Q: A methionine sits on a helix at this site on serine hydroxymethyltransferase from Fusobacterium, and the binder is a nanobody.

The target sequence is: MKWKNKDNGGDIMIKDLKAQAEKAINEVNFRYSRGMKFFLEDLMAVQVCLNETNYSSFKGYLSNKLQNEKIAVPTWINGKKGFMKKY

The starting nanobody is: QVQLQESGGGLVQPGGSLRLSCAASGSTFPLLAMGWYRQVPGKERELVATISRIGFTDFADSARGRFTISRGNAKNTVYLQMNNLKPEDTAVYYCWSRESPDSPPLTWGQGTQVTVSS

Co-folded model of the target and the binder:
């Protein structure tokens, strides 16, 4: 996935998308047990995305990675899309 | 409106230490993640250290093991303790925070200059 630059002189502060996603996964595994629900926006690894275009793109990337690695599945939490921890 | 103010920079010899402070005013609630980034003129900004509202921390590889980060939630303050400083740590250091999932991050401030030189 290709990051976009914003703000003149601005650039991607998260230079390695794969490494950042692994940090997010470690946070998920540390904080949540099987069956617990969460939003991606609850994760510090997501909150640090200071470029808003990359914020949206990273959430999409992370969503796919969580599902493909069978870590979490999409679920609705009070009308908002979130995730539920699996094995 | 939340406003950020950095302080604590200065000139220090290699191997020395500095403690940066950032005060966030205008909020009665603990902010979400808070942290620091740095920039050398003509280069991209680098995330240095981050701390979550609940105290979970992360660091750039260049800072890991030398820097520590802490926060005071009652006053929405964040501190960066920098030890064993090296010339490559020379930069302007900026505080940042995220107030809510739906708001852009707060990155306003003049920054504080850190210079590591003999």
């Amino acid at each position: 996935m290709k990051w976009k630059n914003k703000d003149n002189g601005g650039d991607i502060m998260i230079k390695d998308l794969k490494a950042q996603a692994e940090k997010a996964i470690n946070e998920v595994n540390f904080r949540y047990s099987r069956g617990m629900k969460f939003f991606l926006e609850d994760l510090m690894a997501v909150q640090v995305c200071l470029n808003e275009t990359n914020y949206s793109s990273f959430k999409g990337y992370l969503s796919n990675k969580l599902q493909n690695e069978k870590i979490a599945v999409p679920t609705w939490i009070n009308g908002k899309k979130g995730f539920m921890k699996k094995y | 409106q939340v406003q950020l103010q950095e302080s604590g920079g200065g000139l220090v010899q290699p191997g020395g230490s500095l403690r940066l402070s950032c005060a966030a005013s205008g909020s009665t609630f603990p902010l979400l993640a808070m942290g620091w980034y740095r920039q050398v003129p003509g280069k991209e900004r680098e995330l240095v250290a981050t701390i979550s509202r609940i105290g979970f921390t992360d660091f750039a590889d260049s800072a890991r093991g030398r820097f520590t980060i802490s926060r005071g939630n009652a006053k929405n303050t964040v501190y960066l303790q920098m030890n064993n400083l090296k010339p490559e740590d020379t930069a302007v250091y900026y505080c940042w925070s995220r107030e809510s999932p739906d708001s852009p991050p707060l990155t306003w401030g003049q920054g504080t200059q850190v210079t590591v030189s003999s």

How do they meet?

A: That methionine, target Met44, lies against binder Thr50, Ser52 and Phe56 in CDR2, while binder Arg98 in CDR3 hydrogen-bonds to the target backbone. Numbering is sequential along each chain and follows no antibody scheme. All structures and binding changes here are computed, not measured.

Q: The first trial changes binder Thr50 to Leu and Pro101 to Gln. The threonine touches target Met44 and Val48; the CDR3 proline touches target Glu41 and makes a backbone hydrogen bond to Tyr55. Is this variant predicted to be a poorer binder?

A: No, a better one, and it becomes the template, the best design so far, on which trials build. The pose shifts: binder Leu50 meets target Met44 and Gln47, while Gln101 lies against target Phe39 and hydrogen-bonds to Glu41. Extra nonpolar surface and an amide facing a carboxylate may both help.

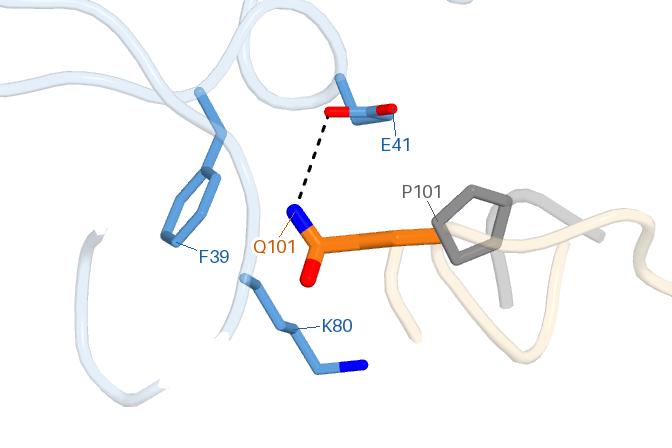
Pro101 to Gln, old binder overlaid on the new pose, with the old side chain gray, the new orange, and target Phe39, Glu41 and Lys80 blue. The close-ups each come from a single predicted structure, whose polar contacts are dashed; a bond that most other predictions lack is treated as absent in the text.

Q: Suppose binder Leu50, against target Met44 and Gln47, returns to Thr, and Arg53, salt-bridged to target Asp42, becomes Lys. Is binding predicted to drop?

A: Yes, sharply, and no reliable pose emerges. Threonine offers less nonpolar surface and lysine has shorter reach; either could matter.

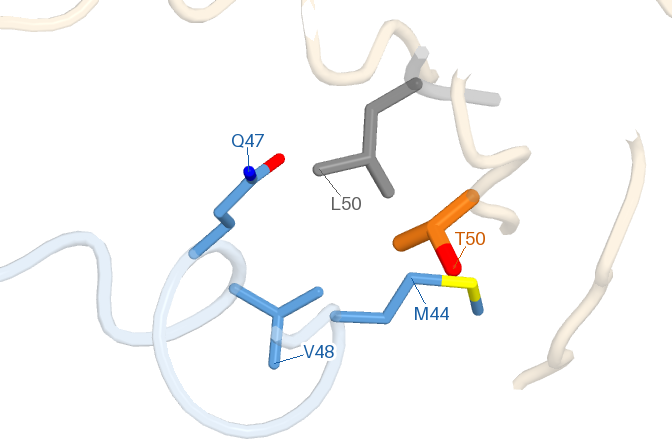
Leu50 to Thr beside target Met44, Gln47 and Val48.

Q: Is Arg53 to Lys likely to harm binding when paired with Leu106 to Met? The arginine bridges to target Asp42, and the CDR3 leucine touches the target's own Leu50.

A: Yes, likely very harmful, with no dependable placement. Both setbacks share Lys53, hinting that arginine suits the aspartate better, though neither isolates it.

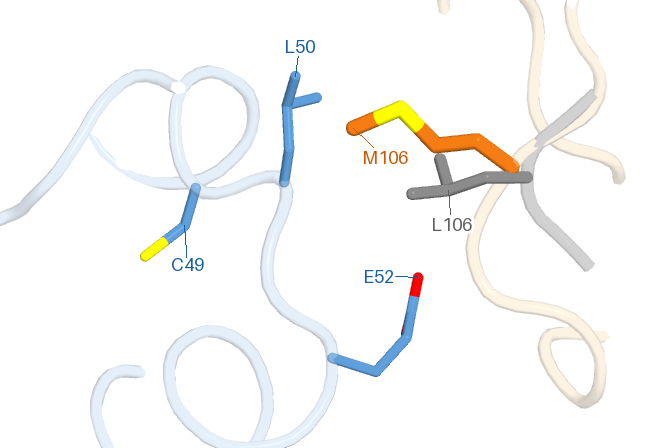
Leu106 to Met, overlaid on the template pose, near target Cys49, Leu50 and Glu52.

Q: Binder Ser52 grazes target Asp42 and Met44, and Phe56 rests on target Arg31, Tyr32 and Met44. With Ser52 to Tyr and Phe56 to Asp, is modelled binding tighter?

A: No, far weaker, and the pose is uncertain. Tyrosine may crowd the interface, while aspartate replaces a well-packed ring with a charge.

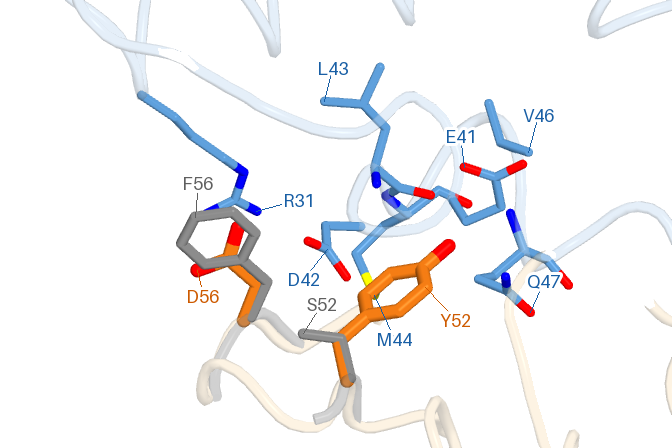
Ser52 to Tyr and Phe56 to Asp, overlaid on the template pose, near target Arg31, Asp42 and Met44.

Q: Do Ile54 to Val and Pro105 to Thr make a poorer predicted binder? Ile54 in CDR2 touches target Asp42; Pro105 in CDR3 has no consistent partner.

A: No, a much better one, which becomes the template. Val54 still touches target Asp42, and Thr105 only brushes target Glu52. These contacts don't explain the gain; replacing proline might let the loop settle differently.

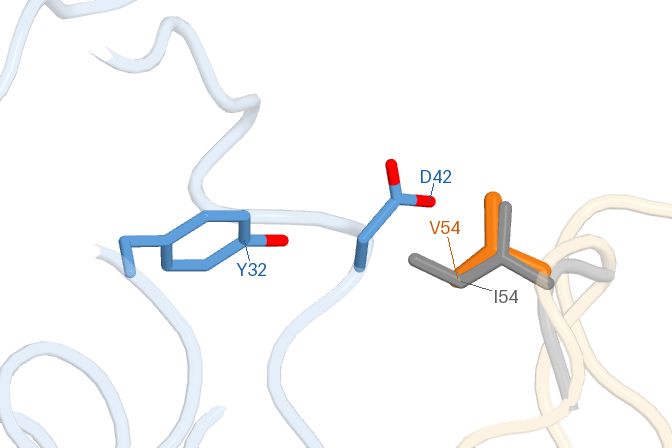
Ile54 to Val beside target Tyr32 and Asp42.

Q: Binder Arg98 hydrogen-bonds to target Gln47 and the backbone of Gln47 and Cys49, and leans on Tyr55. Binder Pro104 touches target Glu52 and Tyr55. Given Arg98 to Lys and Pro104 to Val, is binding predicted to fall?

A: Yes, steeply, leaving no trustworthy pose. Lysine keeps the charge but probably cannot reproduce arginine's hydrogen bonds, and valine may reshape the loop.

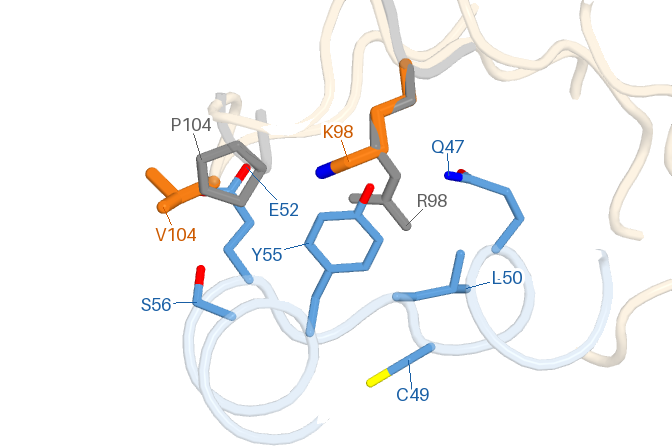
Arg98 to Lys and Pro104 to Val, overlaid on the template pose, near target Gln47, Cys49 and Tyr55.

Q: Are Leu32 to Tyr and Val54 to Ala likely to hurt? Leu32 in CDR1 contacts target Glu41, and Val54 contacts target Asp42.

A: Yes, a large loss is expected, and the docking is unresolved. Tyrosine may be too bulky, or alanine too small.

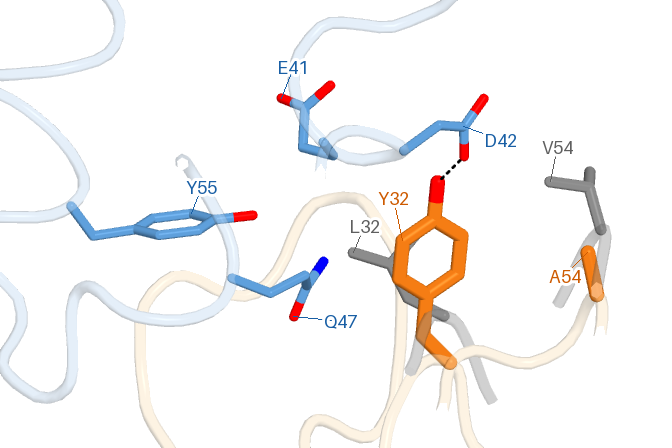
Leu32 to Tyr and Val54 to Ala beside target Glu41 and Asp42.

Q: Binder Asp58 touches target Met44, and Gln101 engages target Phe39 and Glu41. Do Asp58 to Met and Gln101 to Trp tighten predicted binding?

A: No, they loosen it greatly. Met58 finds no stable partner, and Trp101 touches target Glu41 without the hydrogen bond. Binder Leu50 loses its packing, and Asp102 its salt bridge to target Lys80, suggesting that the disruption spreads.

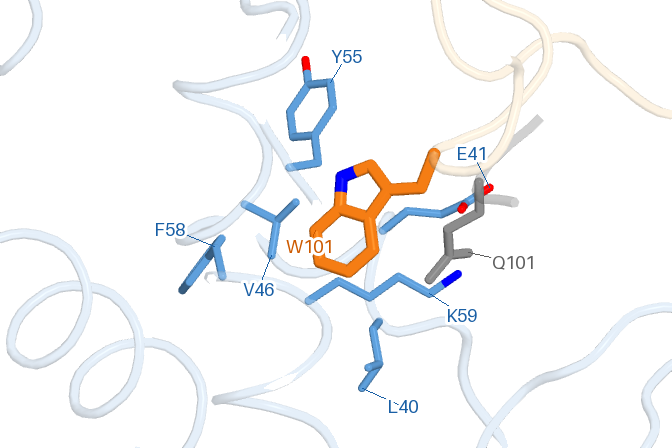
Gln101 to Trp, old binder overlaid on the new pose, near target Leu40, Glu41 and Tyr55.

Q: Is a variant with Ser103 to Thr and Leu106 to Ile computed to bind more poorly? Ser103 has no lasting contact; Leu106 touches target Leu50 and makes a backbone hydrogen bond to Glu52.

A: No, it is predicted to bind better and becomes the template. Thr103 remains unengaged, and Ile106 keeps only the contact with target Leu50, so contacts offer no explanation. Beta-branched side chains might steady CDR3.

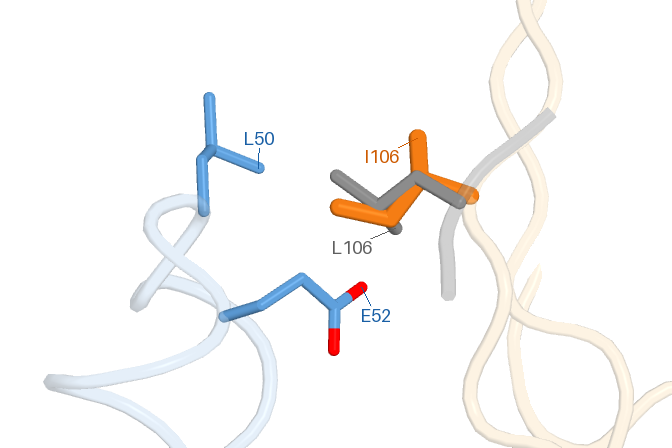
Leu106 to Ile beside target Leu50 and Glu52.

Q: Assume binder Leu50 to Ser and Arg98 to Ser. The leucine now covers target Met44, Gln47 and Val48; the arginine holds target Gln47, Cys49 and Tyr55. Does predicted binding drop?

A: Yes, greatly, with no credible pose. Serine seems too short for either role.

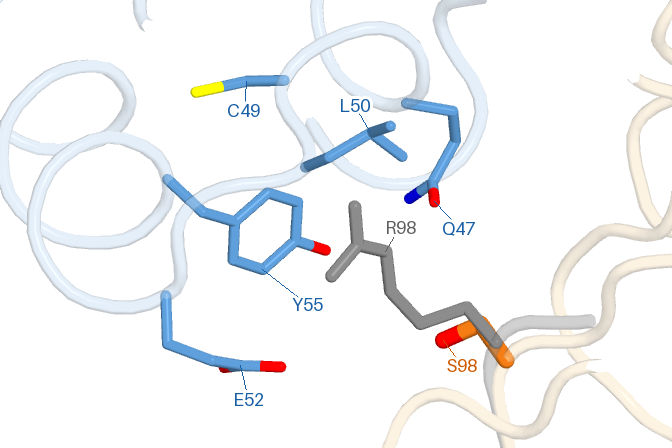
Arg98 to Ser, overlaid on the template pose, near target Gln47, Cys49 and Tyr55.

Q: Binder Thr57 makes a backbone hydrogen bond to target Arg31, while Arg98 bonds to target Gln47 and Cys49. Are Thr57 to Met and Arg98 to Asp likely harmful?

A: Yes, likely severely so, and the nanobody has no clear placement. Aspartate cannot donate hydrogen bonds to backbone carbonyls, a plausible cause, though methionine may contribute.

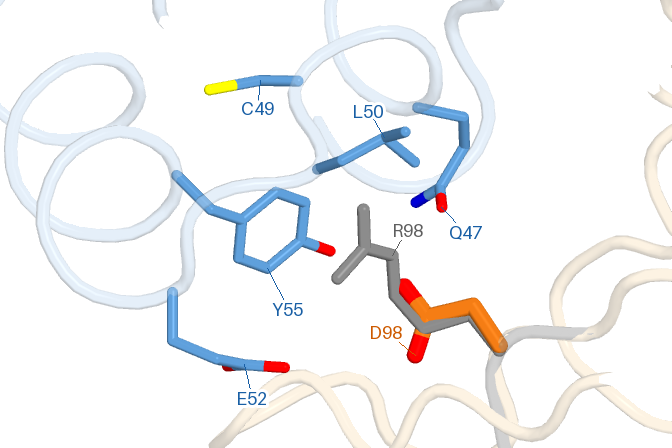
Arg98 to Asp, overlaid on the template pose, near target Gln47, Cys49 and Glu52.

Q: Is tighter binding expected from binder Leu50 to Asp and Phe56 to Leu? The former covers the patch around target Met44, the latter target Arg31 and Tyr32.

A: No, much weaker binding, without a settled pose. Burying a charge beside methionine is probably costly, and leucine lacks phenylalanine's flat face.

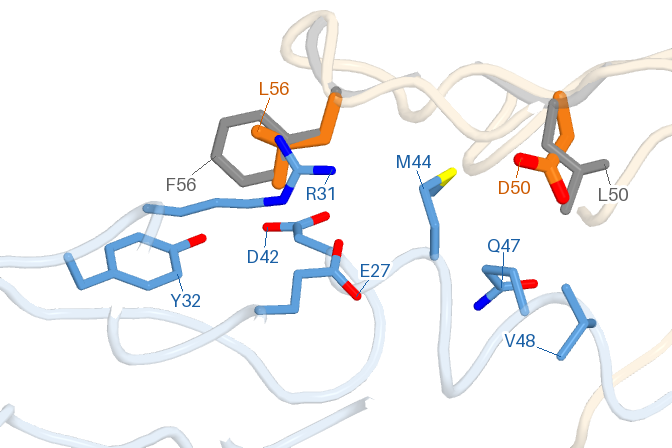
Leu50 to Asp and Phe56 to Leu, overlaid on the template pose, near target Arg31, Tyr32 and Met44.

Q: Do Arg98 to Tyr and Gln101 to Gly give a poorer modelled binder? Arg98 hydrogen-bonds to target Gln47 and Cys49, and Gln101 to target Glu41.

A: Yes, far poorer, with its position in doubt. Tyrosine presumably cannot match arginine's spread of donors, and glycine has no side chain to offer.

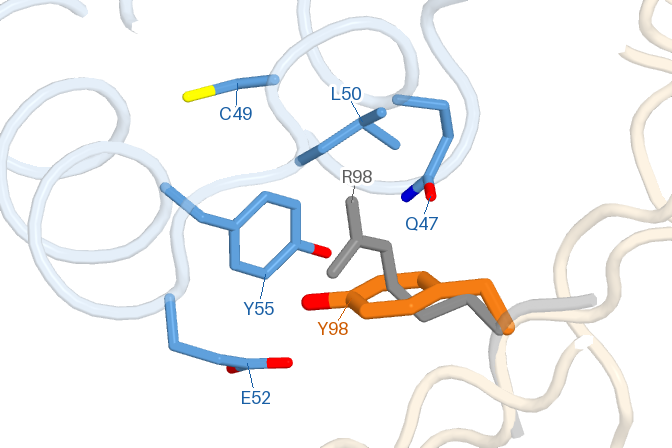
Arg98 to Tyr, overlaid on the template pose, near target Gln47, Cys49 and Tyr55.

Q: Take binder Leu50 to Thr, at target Met44, Gln47 and Val48, with Gln101 to Trp, at target Phe39 and Glu41. Is binding predicted to decline?

A: Yes, steeply. Thr50 only skims target Met44 and Val48. Trp101 lies against target Phe39, Glu41 and Lys80, but the hydrogen bond disappears, as does binder Asp102's bridge to Lys80. Bulk apparently cannot replace those polar contacts.

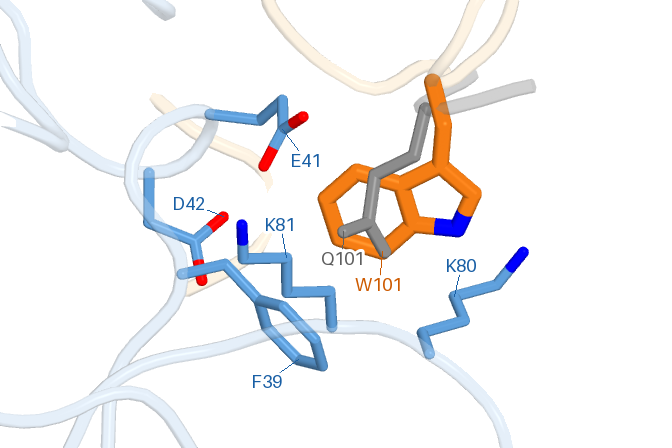
Gln101 to Trp beside target Phe39, Glu41 and Lys80.

Q: Are Thr57 to Ser and Asp58 to Glu likely to do harm? Thr57's backbone bonds to target Arg31, and Asp58 touches target Met44.

A: No, they are likely neutral, and the template stays. Ser57 grazes target Arg31 and Met44; Glu58 touches Met44, though binder Leu50 no longer does. These conservative mutations seem tolerable despite the lost contacts.

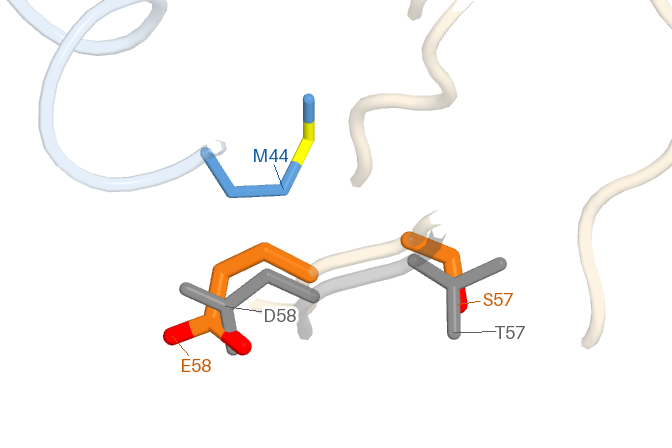
Thr57 to Ser and Asp58 to Glu beside target Met44.

Q: With binder Leu50 to Met, at the target's Met44 patch, and Arg98 to Val, at target Gln47 and Cys49, is computed binding tighter?

A: No, far looser, with no convincing pose. Losing arginine's hydrogen bonds could be enough, so methionine's own effect remains unknown.

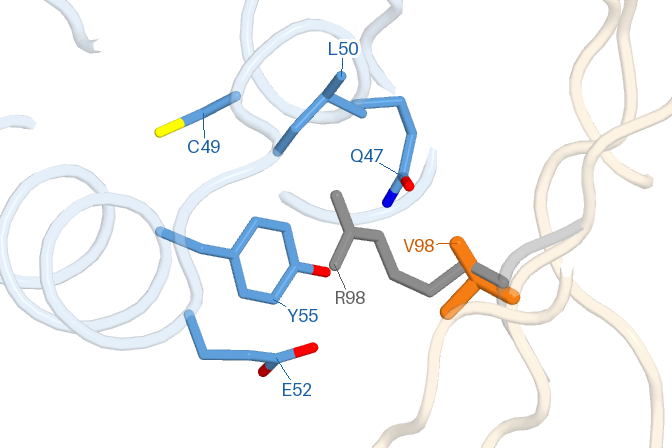
Arg98 to Val, overlaid on the template pose, near target Gln47, Cys49 and Tyr55.

Q: Binder Thr57 bonds to target Arg31, and Trp96 in CDR3 rests on target Leu50. Do Thr57 to Val and Trp96 to Ser yield a poorer predicted binder?

A: Yes, much poorer. Val57 only brushes target Arg31, Ser96 loses contact, and the pose moves. Binder Asp58 gains a salt bridge to target Arg31, but framework Tyr37 leaves target Leu50. Removing the large ring may undo a hydrophobic cluster.

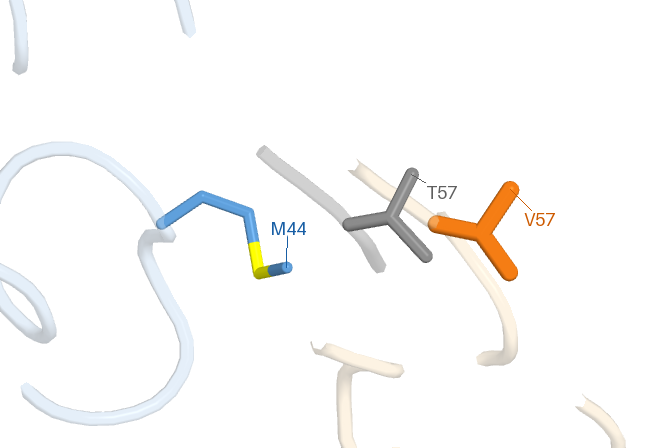
Thr57 to Val beside target Met44.

Q: Binder Leu50 and Asp58 both touch target Met44. Assuming Leu50 to Tyr and Asp58 to Glu, is binding predicted to drop?

A: Yes, heavily. Both still reach target Met44, but binder Thr57 and Gln101 lose their hydrogen bonds, and Asp102 nears the like-charged target Glu41. Since Glu58 is tolerated alongside Ser57, tyrosine's bulk is the likelier cause.

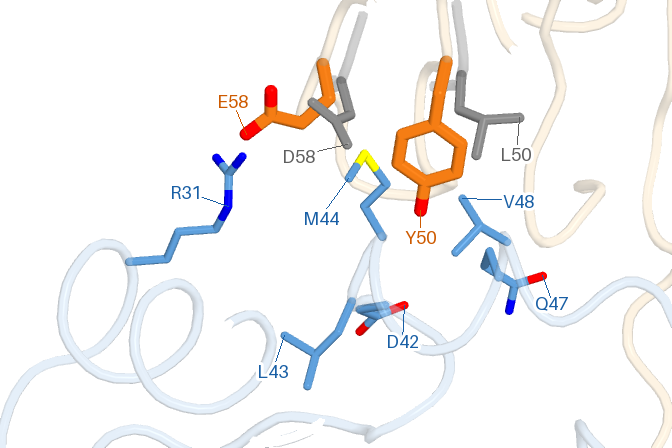
Leu50 to Tyr and Asp58 to Glu beside target Arg31, Met44 and Gln47.

Q: Are Ile51 to Val and Val54 to Ile likely harmful? Ile51 skims target Met44, and Val54 touches target Asp42.

A: No, likely neutral, with both contacts preserved, so the template stands. This hints that Pro105 to Thr drives the earlier large gain, though it is never tried alone.

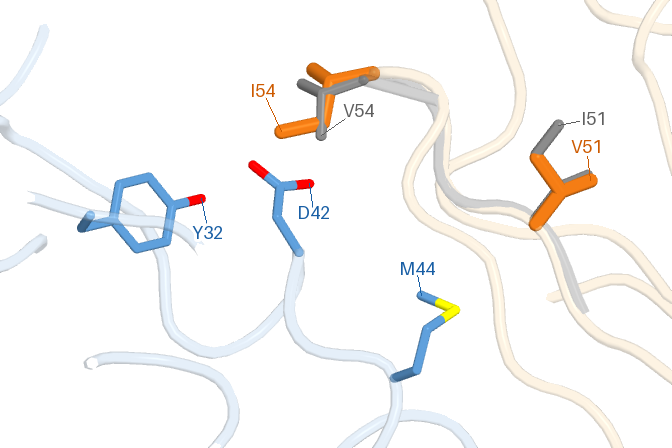
Ile51 to Val and Val54 to Ile beside target Tyr32, Asp42 and Met44.

Q: Which design comes out best?

A: The one carrying Thr50 to Leu, Ile54 to Val, Pro101 to Gln, Ser103 to Thr, Pro105 to Thr and Leu106 to Ile. It is predicted to bind far better than the start, with a confidently modelled interface.

Its sequence is: QVQLQESGGGLVQPGGSLRLSCAASGSTFPLLAMGWYRQVPGKERELVALISRVGFTDFADSARGRFTISRGNAKNTVYLQMNNLKPEDTAVYYCWSRESQDTPTITWGQGTQVTVSS

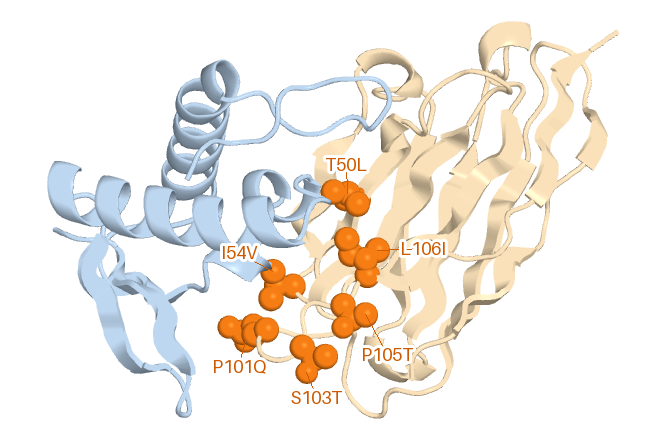
The whole final complex, target pale blue and binder pale orange, with side chains that differ from the start as orange spheres.

Q: What does this target want from a binder?

A: Mutations come in pairs here, so individual preferences are inferences. The predictions favor a medium-sized nonpolar residue, leucine, at binder position 50 against target Met44, Gln47 and Val48. They favor hydrogen-bond donors in CDR3: Arg98 for target Gln47 and the nearby backbone, and Gln101 for target Glu41.

Around these, they favor aromatic Phe56 against target Arg31 and Tyr32, and a hydrophobic cluster of binder Tyr37, Trp96, Ile106 and Trp108 around target Leu50. Binder Arg53 and Asp102 supply opposite charges for target Asp42 and Lys80.

Conservative mutations appear tolerated at binder positions 51, 57 and 58, as does valine or isoleucine at 54, and beta-branched residues at 103, 105 and 106 accompany gains. The predictions argue against replacing binder Arg98 or Arg53, even with lysine, stripping the rings from 56 or 96, putting tryptophan or glycine at 101, and making position 50 small and polar, charged or bulky.